Designing a minibinder against bacterial corrinoid adenosyltransferase

The starting design is a 71-residue minibinder that lays its first two helices against a bacterial corrinoid adenosyltransferase. All structures, gains, losses and ties described here are computed, not measured.

Target sequence: MARIYTRTGDDGTTGLIGGERVFKNSLRIEALGALDELNALIGVARALKLPERVDQILRMIQDHLFMLGTEIATPAAERRPETAVDLEAVQMLEEAIDFYEAKLTPLHKFILPGGGKAGAVLHLARAVARRAERQCVALSRSEEINMQLVSYLNRLSDLCFVIARFVNQHESVAESYPGSGSDSS

Starting design: MLSPEVRERADRFLEGVRFLKEQFGPASTLEQALGAMELQMKKFRRMGVPEEELRAVEEYLRRRIREIYAE

Backbone model:
Amino acid sequence: MARIYTRTGDDGTTGLIGGERVFKNSLRIEALGALDELNALIGVARALKLPERVDQILRMIQDHLFMLGTEIATPAAERRPETAVDLEAVQMLEEAIDFYEAKLTPLHKFILPGGGKAGAVLHLARAVARRAERQCVALSRSEEINMQLVSYLNRLSDLCFVIARFVNQHESVAESYPGSGSDSS
Amino acid sequence: MLSPEVRERADRFLEGVRFLKEQFGPASTLEQALGAMELQMKKFRRMGVPEEELRAVEEYLRRRIREIYAE
């Protein structure tokens, strides 16, 4: 029977697509790890029984993040699979942001990240998406990468913010403001 | 029969699937890989791949993905 572990990485290295081995703390591996963490966190959010349309969008995002991982794992541009993230994928996020933002009560003050369980997890996903973006920007300074990936992650963090507010509103959870503690209902 | 271009692109996609399965272990699931396959199929449609070839490459990808996750 196959084992979960293989021991091929016990020397602190891992293989990339194309056979190149790199240290696990390289910028490319850091970017891959950030994408994996973000994908897993979106999976946690989906386990919290989201509205169906929100769940469907998050699932599509998980498919995008999987494909982005394969692209980042391939340092030689001529060997890369087709990019999963293009202008259309970024536009899909922008359309979703606009759709859900139109359903929200306008903010008059900065809000604290939190709310119900789903809202709180989505605020965390927002922050993790911002970190994943920074890791990809760091990689882009030394390696050629598809910069639409950076745009995608930027929009994804905005979508996480909007959806976090949407699910809190949907669950009738009041948002918190710095210093006041007042429910804005 | 897959044209050489379609086969090469499909094989690059499959190499990525195998890498992620190996890199992330049990957290990389068959369901996720099949979802990503749908994105790859969308790209083939945009390239103008003929309908008969689309069916063939989808069958090829599904078979290969299932084999990867059965290893």

On binder helix 1, Phe19 and Leu20 cover a largely nonpolar target patch that includes Leu16, Ile17, Phe66 and Ala73, while binder Arg9, Arg12 and Glu15 meet the target's Glu78 to Glu82 stretch. Helix 2 sets Ala36 against target Phe66 and Met67, with salt bridges toward either end. Each mutant alters the binder and is compared with the working design, the best one so far.

1. What does glutamine do in place of Leu20, which rests on target Phe66, Gly69 and Thr70? Prediction: Affinity increases, and Gln20 enters the working design. It stays against target Phe66 and hydrogen bonds to that residue's backbone, suggesting that this site rewards a polar tip as well as packing.

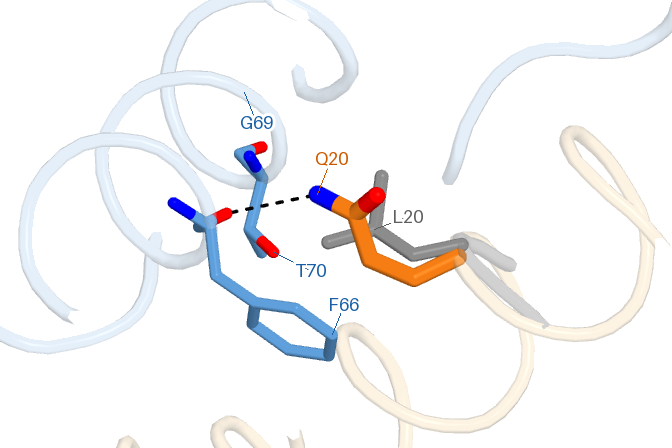
Glutamine (orange) in place of Leu20 (gray), with target Phe66, Gly69 and Thr70 in blue. In every panel, a dashed line is a polar contact in that particular model; only those that persist from model to model count as bonds in the text.

2. Binder Arg12 hydrogen bonds to the backbone of target Glu78, and Gln32 on binder helix 2 touches target Phe66. What about asparagine in place of Arg12 and leucine in place of Gln32? Prediction: The pair is expected to destabilize the complex and is dropped. The mutant cannot be placed reliably, so no contacts explain the loss.

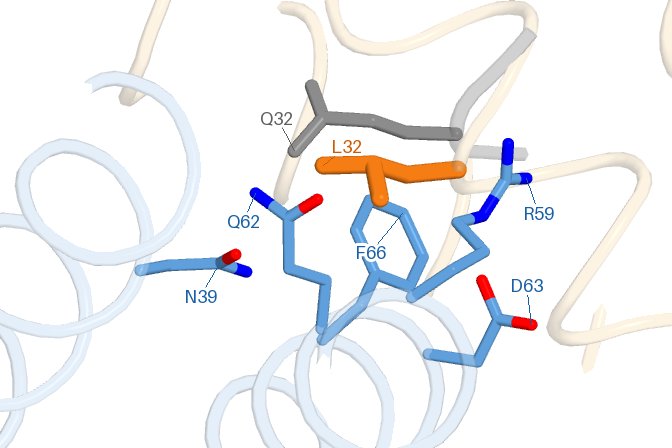
Leucine in place of Gln32, near target Gln62, Asp63 and Phe66.

3. Binder Phe19 lies against target Leu16, Ile17, Leu32 and Ala73, and binder Phe24 against target Asp36. What follows from isoleucine in place of Phe19 and tyrosine in place of Phe24? Prediction: Affinity decreases sharply, and both phenylalanines stay. The binding geometry is uncertain. Branched isoleucine may cover the patch less well than a flat ring, or the tyrosine hydroxyl may fit poorly.

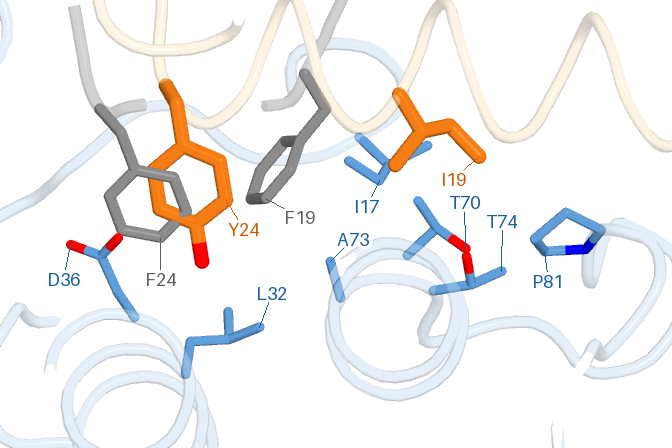
Isoleucine in place of Phe19 and tyrosine in place of Phe24, with target Ile17, Leu32, Asp36 and Ala73.

4. How does asparagine fare in place of Arg9, which lies along target Glu82 and forms a salt bridge with it? Prediction: Affinity is essentially unchanged, so the working design keeps arginine. Asn9 only grazes target Pro81 and Glu82, which suggests that the salt bridge brings little net benefit.

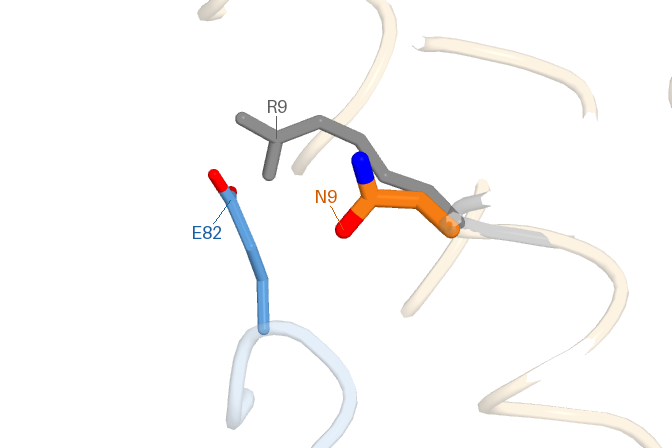
Asparagine in place of Arg9, beside target Glu82.

5. What happens with lysine in place of Arg12, the hydrogen bond donor to the backbone of target Glu78? Prediction: The effect on stability is neutral, and the substitution is not adopted. Lys12 leans on target Arg79 instead. One long, positive side chain seems able to stand in for the other.

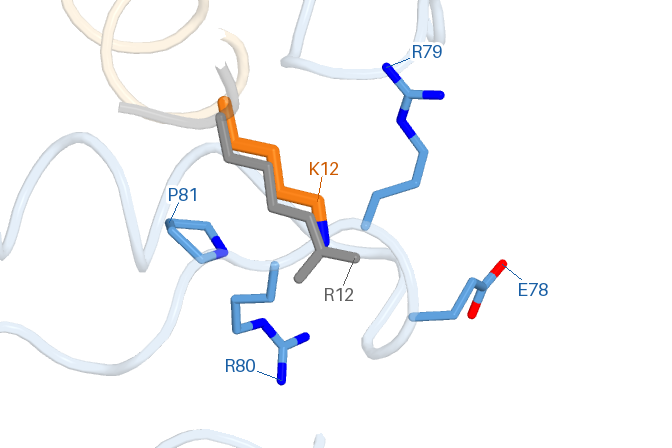
Lysine in place of Arg12, with target Glu78 through Pro81.

6. Binder Ala36 sits on helix 2 against target Phe66 and Met67. What comes of leucine in place of Ala36? Prediction: It should strongly destabilize the complex, so alanine stays. No dependable arrangement emerges. The helix probably approaches so closely here that a methyl group fits but a larger side chain, even a hydrophobic one, pushes the partners apart.

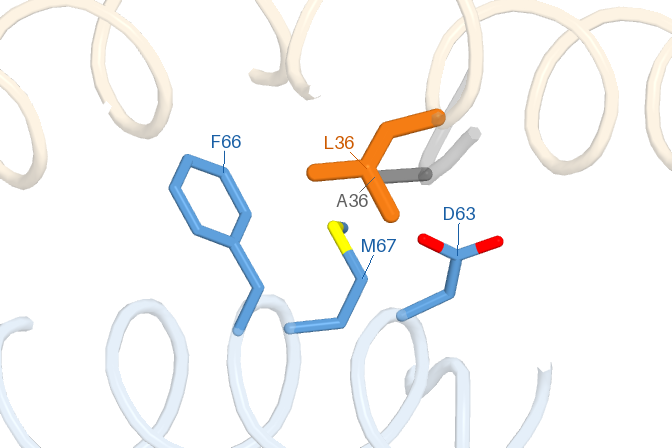
Leucine in place of Ala36, with target Asp63, Phe66 and Met67.

7. Binder Phe24 touches target Asp36, while Arg46 on binder helix 2 forms salt bridges with target Asp86 and Glu88. What about leucine in place of Phe24 and tyrosine in place of Arg46? Prediction: Affinity decreases steeply, and the mutant is set aside. Its contacts are unresolved. Removing a positive charge beside two acidic residues is a plausible cause, but the substitutions are not tested separately.

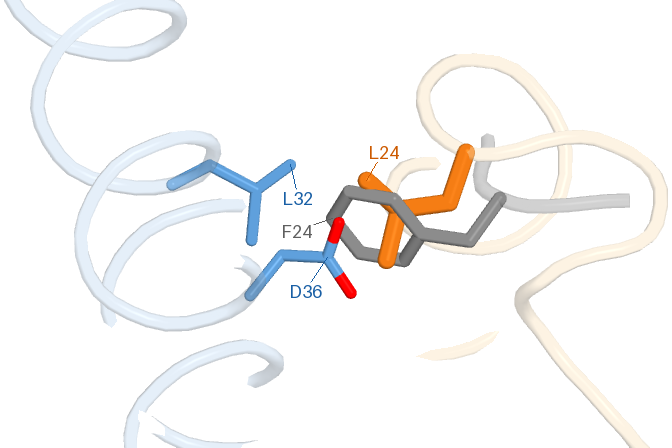
Leucine in place of Phe24, with target Leu32 and Asp36.

8. Binder Glu31 holds target Arg59 by a salt bridge and a backbone hydrogen bond, and binder Ala33 just brushes target Phe66. What do tryptophan in place of Glu31 and isoleucine in place of Ala33 do? Prediction: They greatly destabilize the modelled complex, and neither is kept. The structure is too uncertain to interpret, though lost charge pairing and added bulk could each contribute.

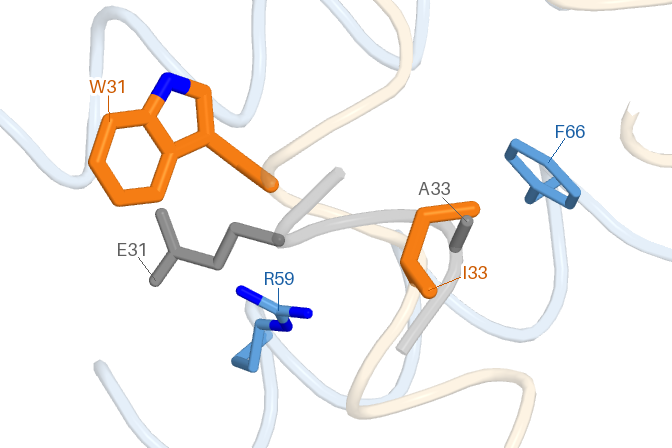
Tryptophan in place of Glu31 and isoleucine in place of Ala33, overlaid on the earlier design's pose, with target Arg59 and Phe66.

9. Binder Phe19 covers the patch around target Leu16 and Ile17, and binder Glu31 pairs with target Arg59. How about methionine in place of Phe19 and asparagine in place of Glu31? Prediction: Affinity decreases, leaving the working design as it is. There is no trustworthy placement. Methionine lacks the rigid ring and asparagine the charge, and either loss might matter.

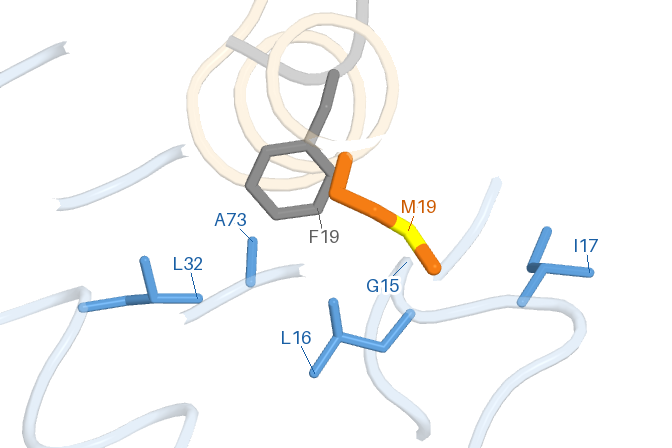
Methionine in place of Phe19, with target Leu16, Ile17, Leu32 and Ala73.

10. Binder Gln20 touches target Phe66 and bonds to its backbone, while binder Phe24, a helical turn away, meets target Asp36. What results from arginine in place of Gln20 and leucine in place of Phe24? Prediction: The pair is expected to stabilize the complex, and both are carried forward. Arg20 keeps the backbone bond, lies along target Phe66, Gly69 and Thr70, and forms a salt bridge with target Asp36. Leu24 hardly reaches that aspartate, while binder Gln23 gains a hydrogen bond to it. The acidic group probably prefers these polar partners to an aromatic ring.

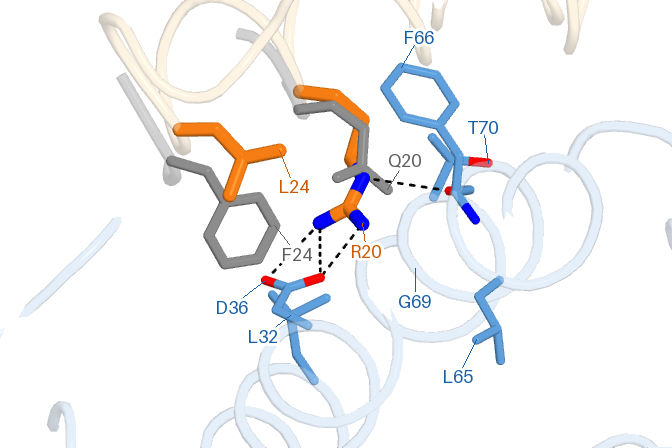
Arginine in place of Gln20 and leucine in place of Phe24, with target Asp36, Phe66, Gly69 and Thr70.

11. Binder Arg12 bonds to the backbone of target Glu78, and binder Arg20 links target Asp36 with the surface around Phe66. What about phenylalanine in place of Arg12 and leucine in place of Arg20? Prediction: A large decrease in affinity follows, so both arginines stay. The mutant's position is unclear, but neither new side chain can form hydrogen bonds or salt bridges, which may account for the loss.

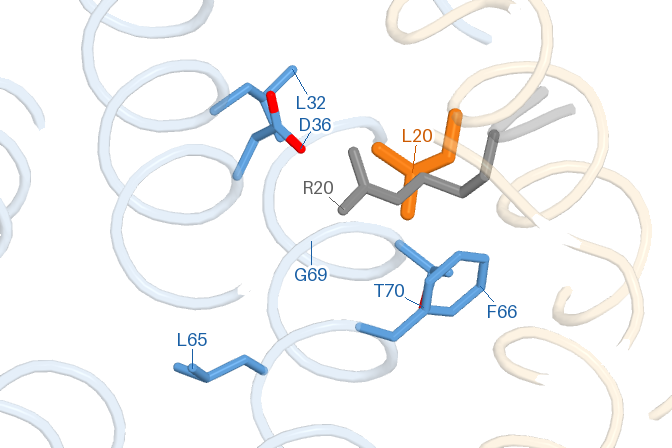
Leucine in place of Arg20, with target Asp36, Phe66, Gly69 and Thr70.

12. What is the effect of glutamine in place of Phe19, now nestled against target Leu16, Ile17 and Ala73? Prediction: Affinity decreases sharply, and phenylalanine is retained. Gln19 hydrogen bonds to target Thr74 but gives up the packing. Binder Glu15 also loses contact with target Ile17, and binder Gln23 its bond to target Asp36. A polar bond apparently cannot repay the loss of hydrophobic burial here.

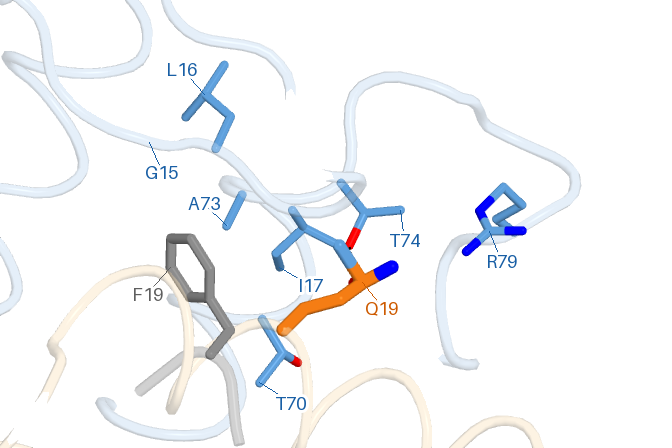
Glutamine in place of Phe19, with target Leu16, Ile17, Ala73 and Thr74.

13. Binder Glu15 rests on target Ile17 and forms a salt bridge with target Arg79. How does tryptophan fare in place of Glu15? Prediction: It should severely destabilize the complex and is discarded. No clear binding mode remains. The large neutral ring cannot make the salt bridge and may also crowd the target's loops.

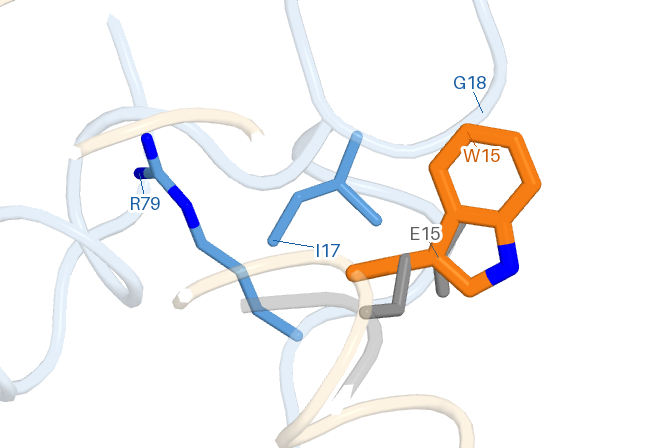
Tryptophan in place of Glu15, with target Ile17, Gly18 and Arg79.

14. What happens with aspartate in place of Leu24, which only skims target Asp36? Prediction: Affinity decreases, so leucine stays. Asp24 brings its negative charge close to that of target Asp36. Binder Phe19 regains target Leu32, but binder Gln23 loses its bond to target Asp36, and binder Arg20 loses its bond to target Phe66 and its contact with Gly69. Repulsion likely unsettles this polar cluster.

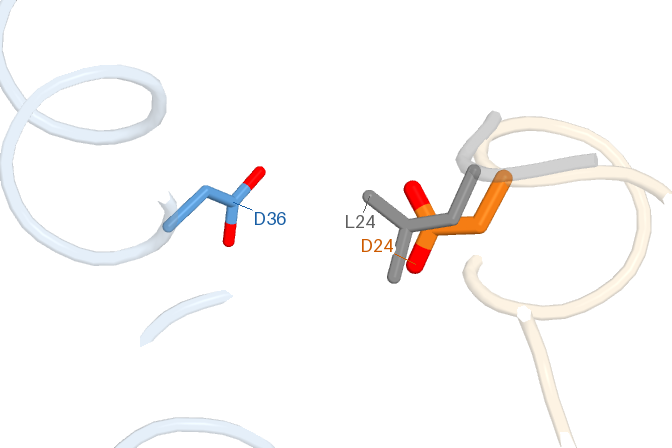
Aspartate in place of Leu24, beside target Asp36.

15. Binder Arg12 bonds to the backbone of target Glu78, and Leu39 on binder helix 2 lies against target Asp63 and His64. What do lysine in place of Arg12 and valine in place of Leu39 bring? Prediction: Together they stabilize the modelled complex, and both join the working design. Lys12 keeps the backbone bond and adds contact with target Arg79 and Pro81, while Val39 sits against target His64 and Met67. Lysine alone is neutral in mutant 5, hinting that compact valine helps, but the background differs and the credit remains uncertain.

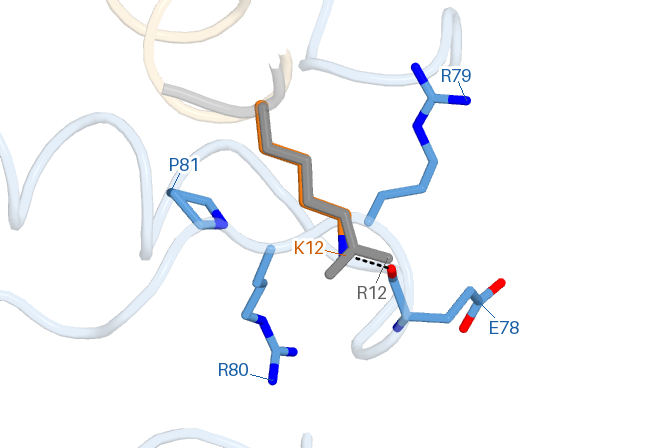
Lysine in place of Arg12, with target Glu78, Arg79, Arg80 and Pro81.

16. Binder Arg9 still forms its salt bridge with target Glu82. What does asparagine in place of Arg9 do in this working design? Prediction: Affinity increases, and Asn9 is kept. It settles against target Pro81 and Glu82 and hydrogen bonds to the latter's backbone. Binder Lys12 gains packing and a backbone bond at target Arg80, and binder Val39 reaches target Asp63, though binder Arg20 loses its bond to target Phe66. The same substitution is neutral in mutant 4, so its value depends on context. Perhaps asparagine and the neighboring lysine together fit the target loop more closely.

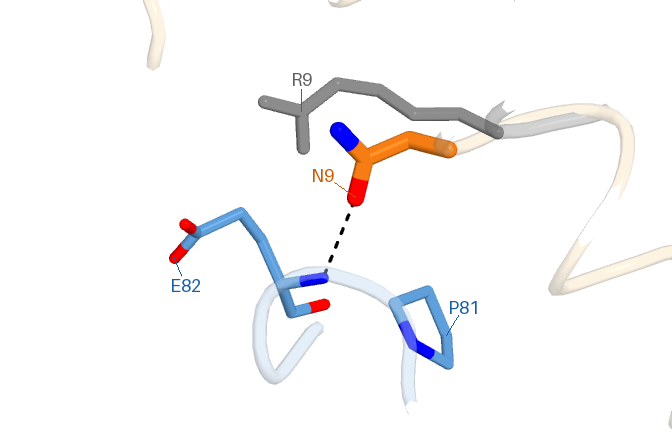
Asparagine in place of Arg9, with target Pro81 and Glu82.

17. Binder Arg20 pairs with target Asp36 and runs across target Phe66, Gly69 and Thr70. What about leucine in place of Arg20 on its own? Prediction: Affinity decreases greatly, and arginine stays. Leu20 covers the same surface without the salt bridge, and binder Gln23 and Lys12 lose their bonds to target Asp36 and Arg80, respectively. Extra packing by binder Phe19, Leu24 and Gln32 does not compensate, pointing to the charged tip as arginine's advantage.

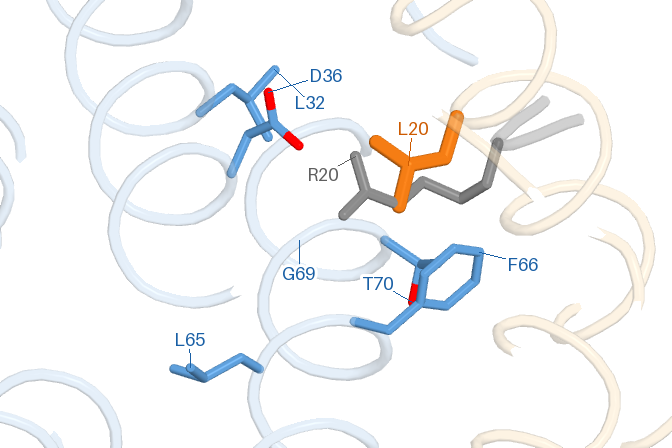
Leucine in place of Arg20, near target Asp36, Phe66, Gly69 and Thr70.

18. Binder Arg20 pairs with target Asp36, while Lys43 on binder helix 2 touches target Thr83 and Ala84, bonds to the former's backbone and pairs with target Asp86. What comes of leucine in place of Arg20 with serine in place of Lys43? Prediction: The combination should strongly destabilize the complex and is not adopted. Leu20 extends its packing to target Ala73, Ser43 retains only target Ala84, and binder Asn9 leaves the target loop. Both salt bridges vanish, but Leu20 alone already brings a large loss, so serine's share is unknown.

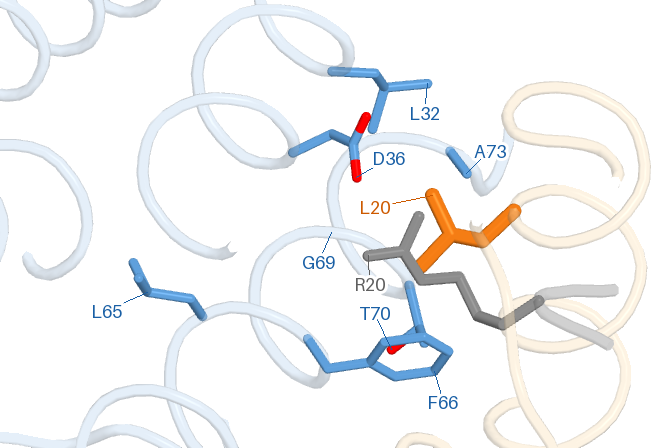
Leucine in place of Arg20, with target Asp36, Phe66, Thr70 and Ala73.

The best design overall is mutant 16, carrying Asn9, Lys12, Arg20, Leu24 and Val39. Its predicted affinity is far higher than the starting design's, and its interface is modelled with confidence.

Final design: MLSPEVRENADKFLEGVRFRKEQLGPASTLEQALGAMEVQMKKFRRMGVPEEELRAVEEYLRRRIREIYAE

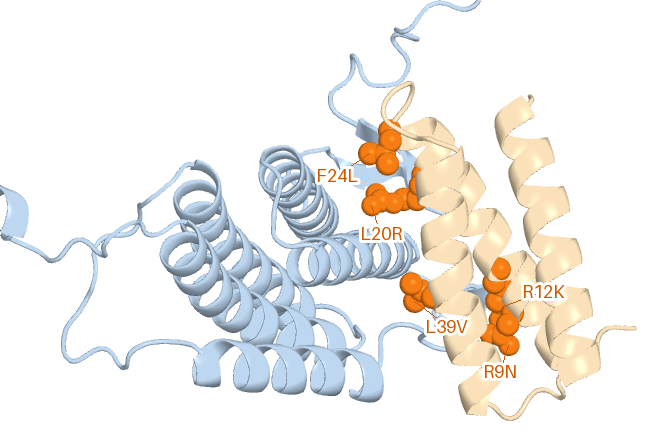
The whole final complex, with the target pale blue, the binder pale orange and the side chains that differ from the start as orange spheres.

On binder helix 1, the predictions favor a hydrophobic anchor next to a long, positive side chain: Phe19 over target Leu16, Ile17 and Ala73, and Arg20 reaching across target Phe66 to Asp36. Binder Gln23 supports that pairing, with uncharged Leu24 nearby. They also favor keeping binder Glu15 opposite target Arg79, and combining binder Asn9 and Lys12 as hydrogen bond donors to the target backbone from Glu78 to Glu82.

On binder helix 2, they favor small Ala36 against target Phe66 and Met67, and accommodate compact Val39 a turn away. Binder Glu31 faces target Arg59, and binder Lys43 and Arg46 face target Asp86. These charges look worth keeping, though each is only changed alongside another substitution. The predictions argue against bulk at binder position 36, a large neutral ring at 15, a polar replacement at 19, a purely hydrophobic side chain at 20 and a negative charge at 24.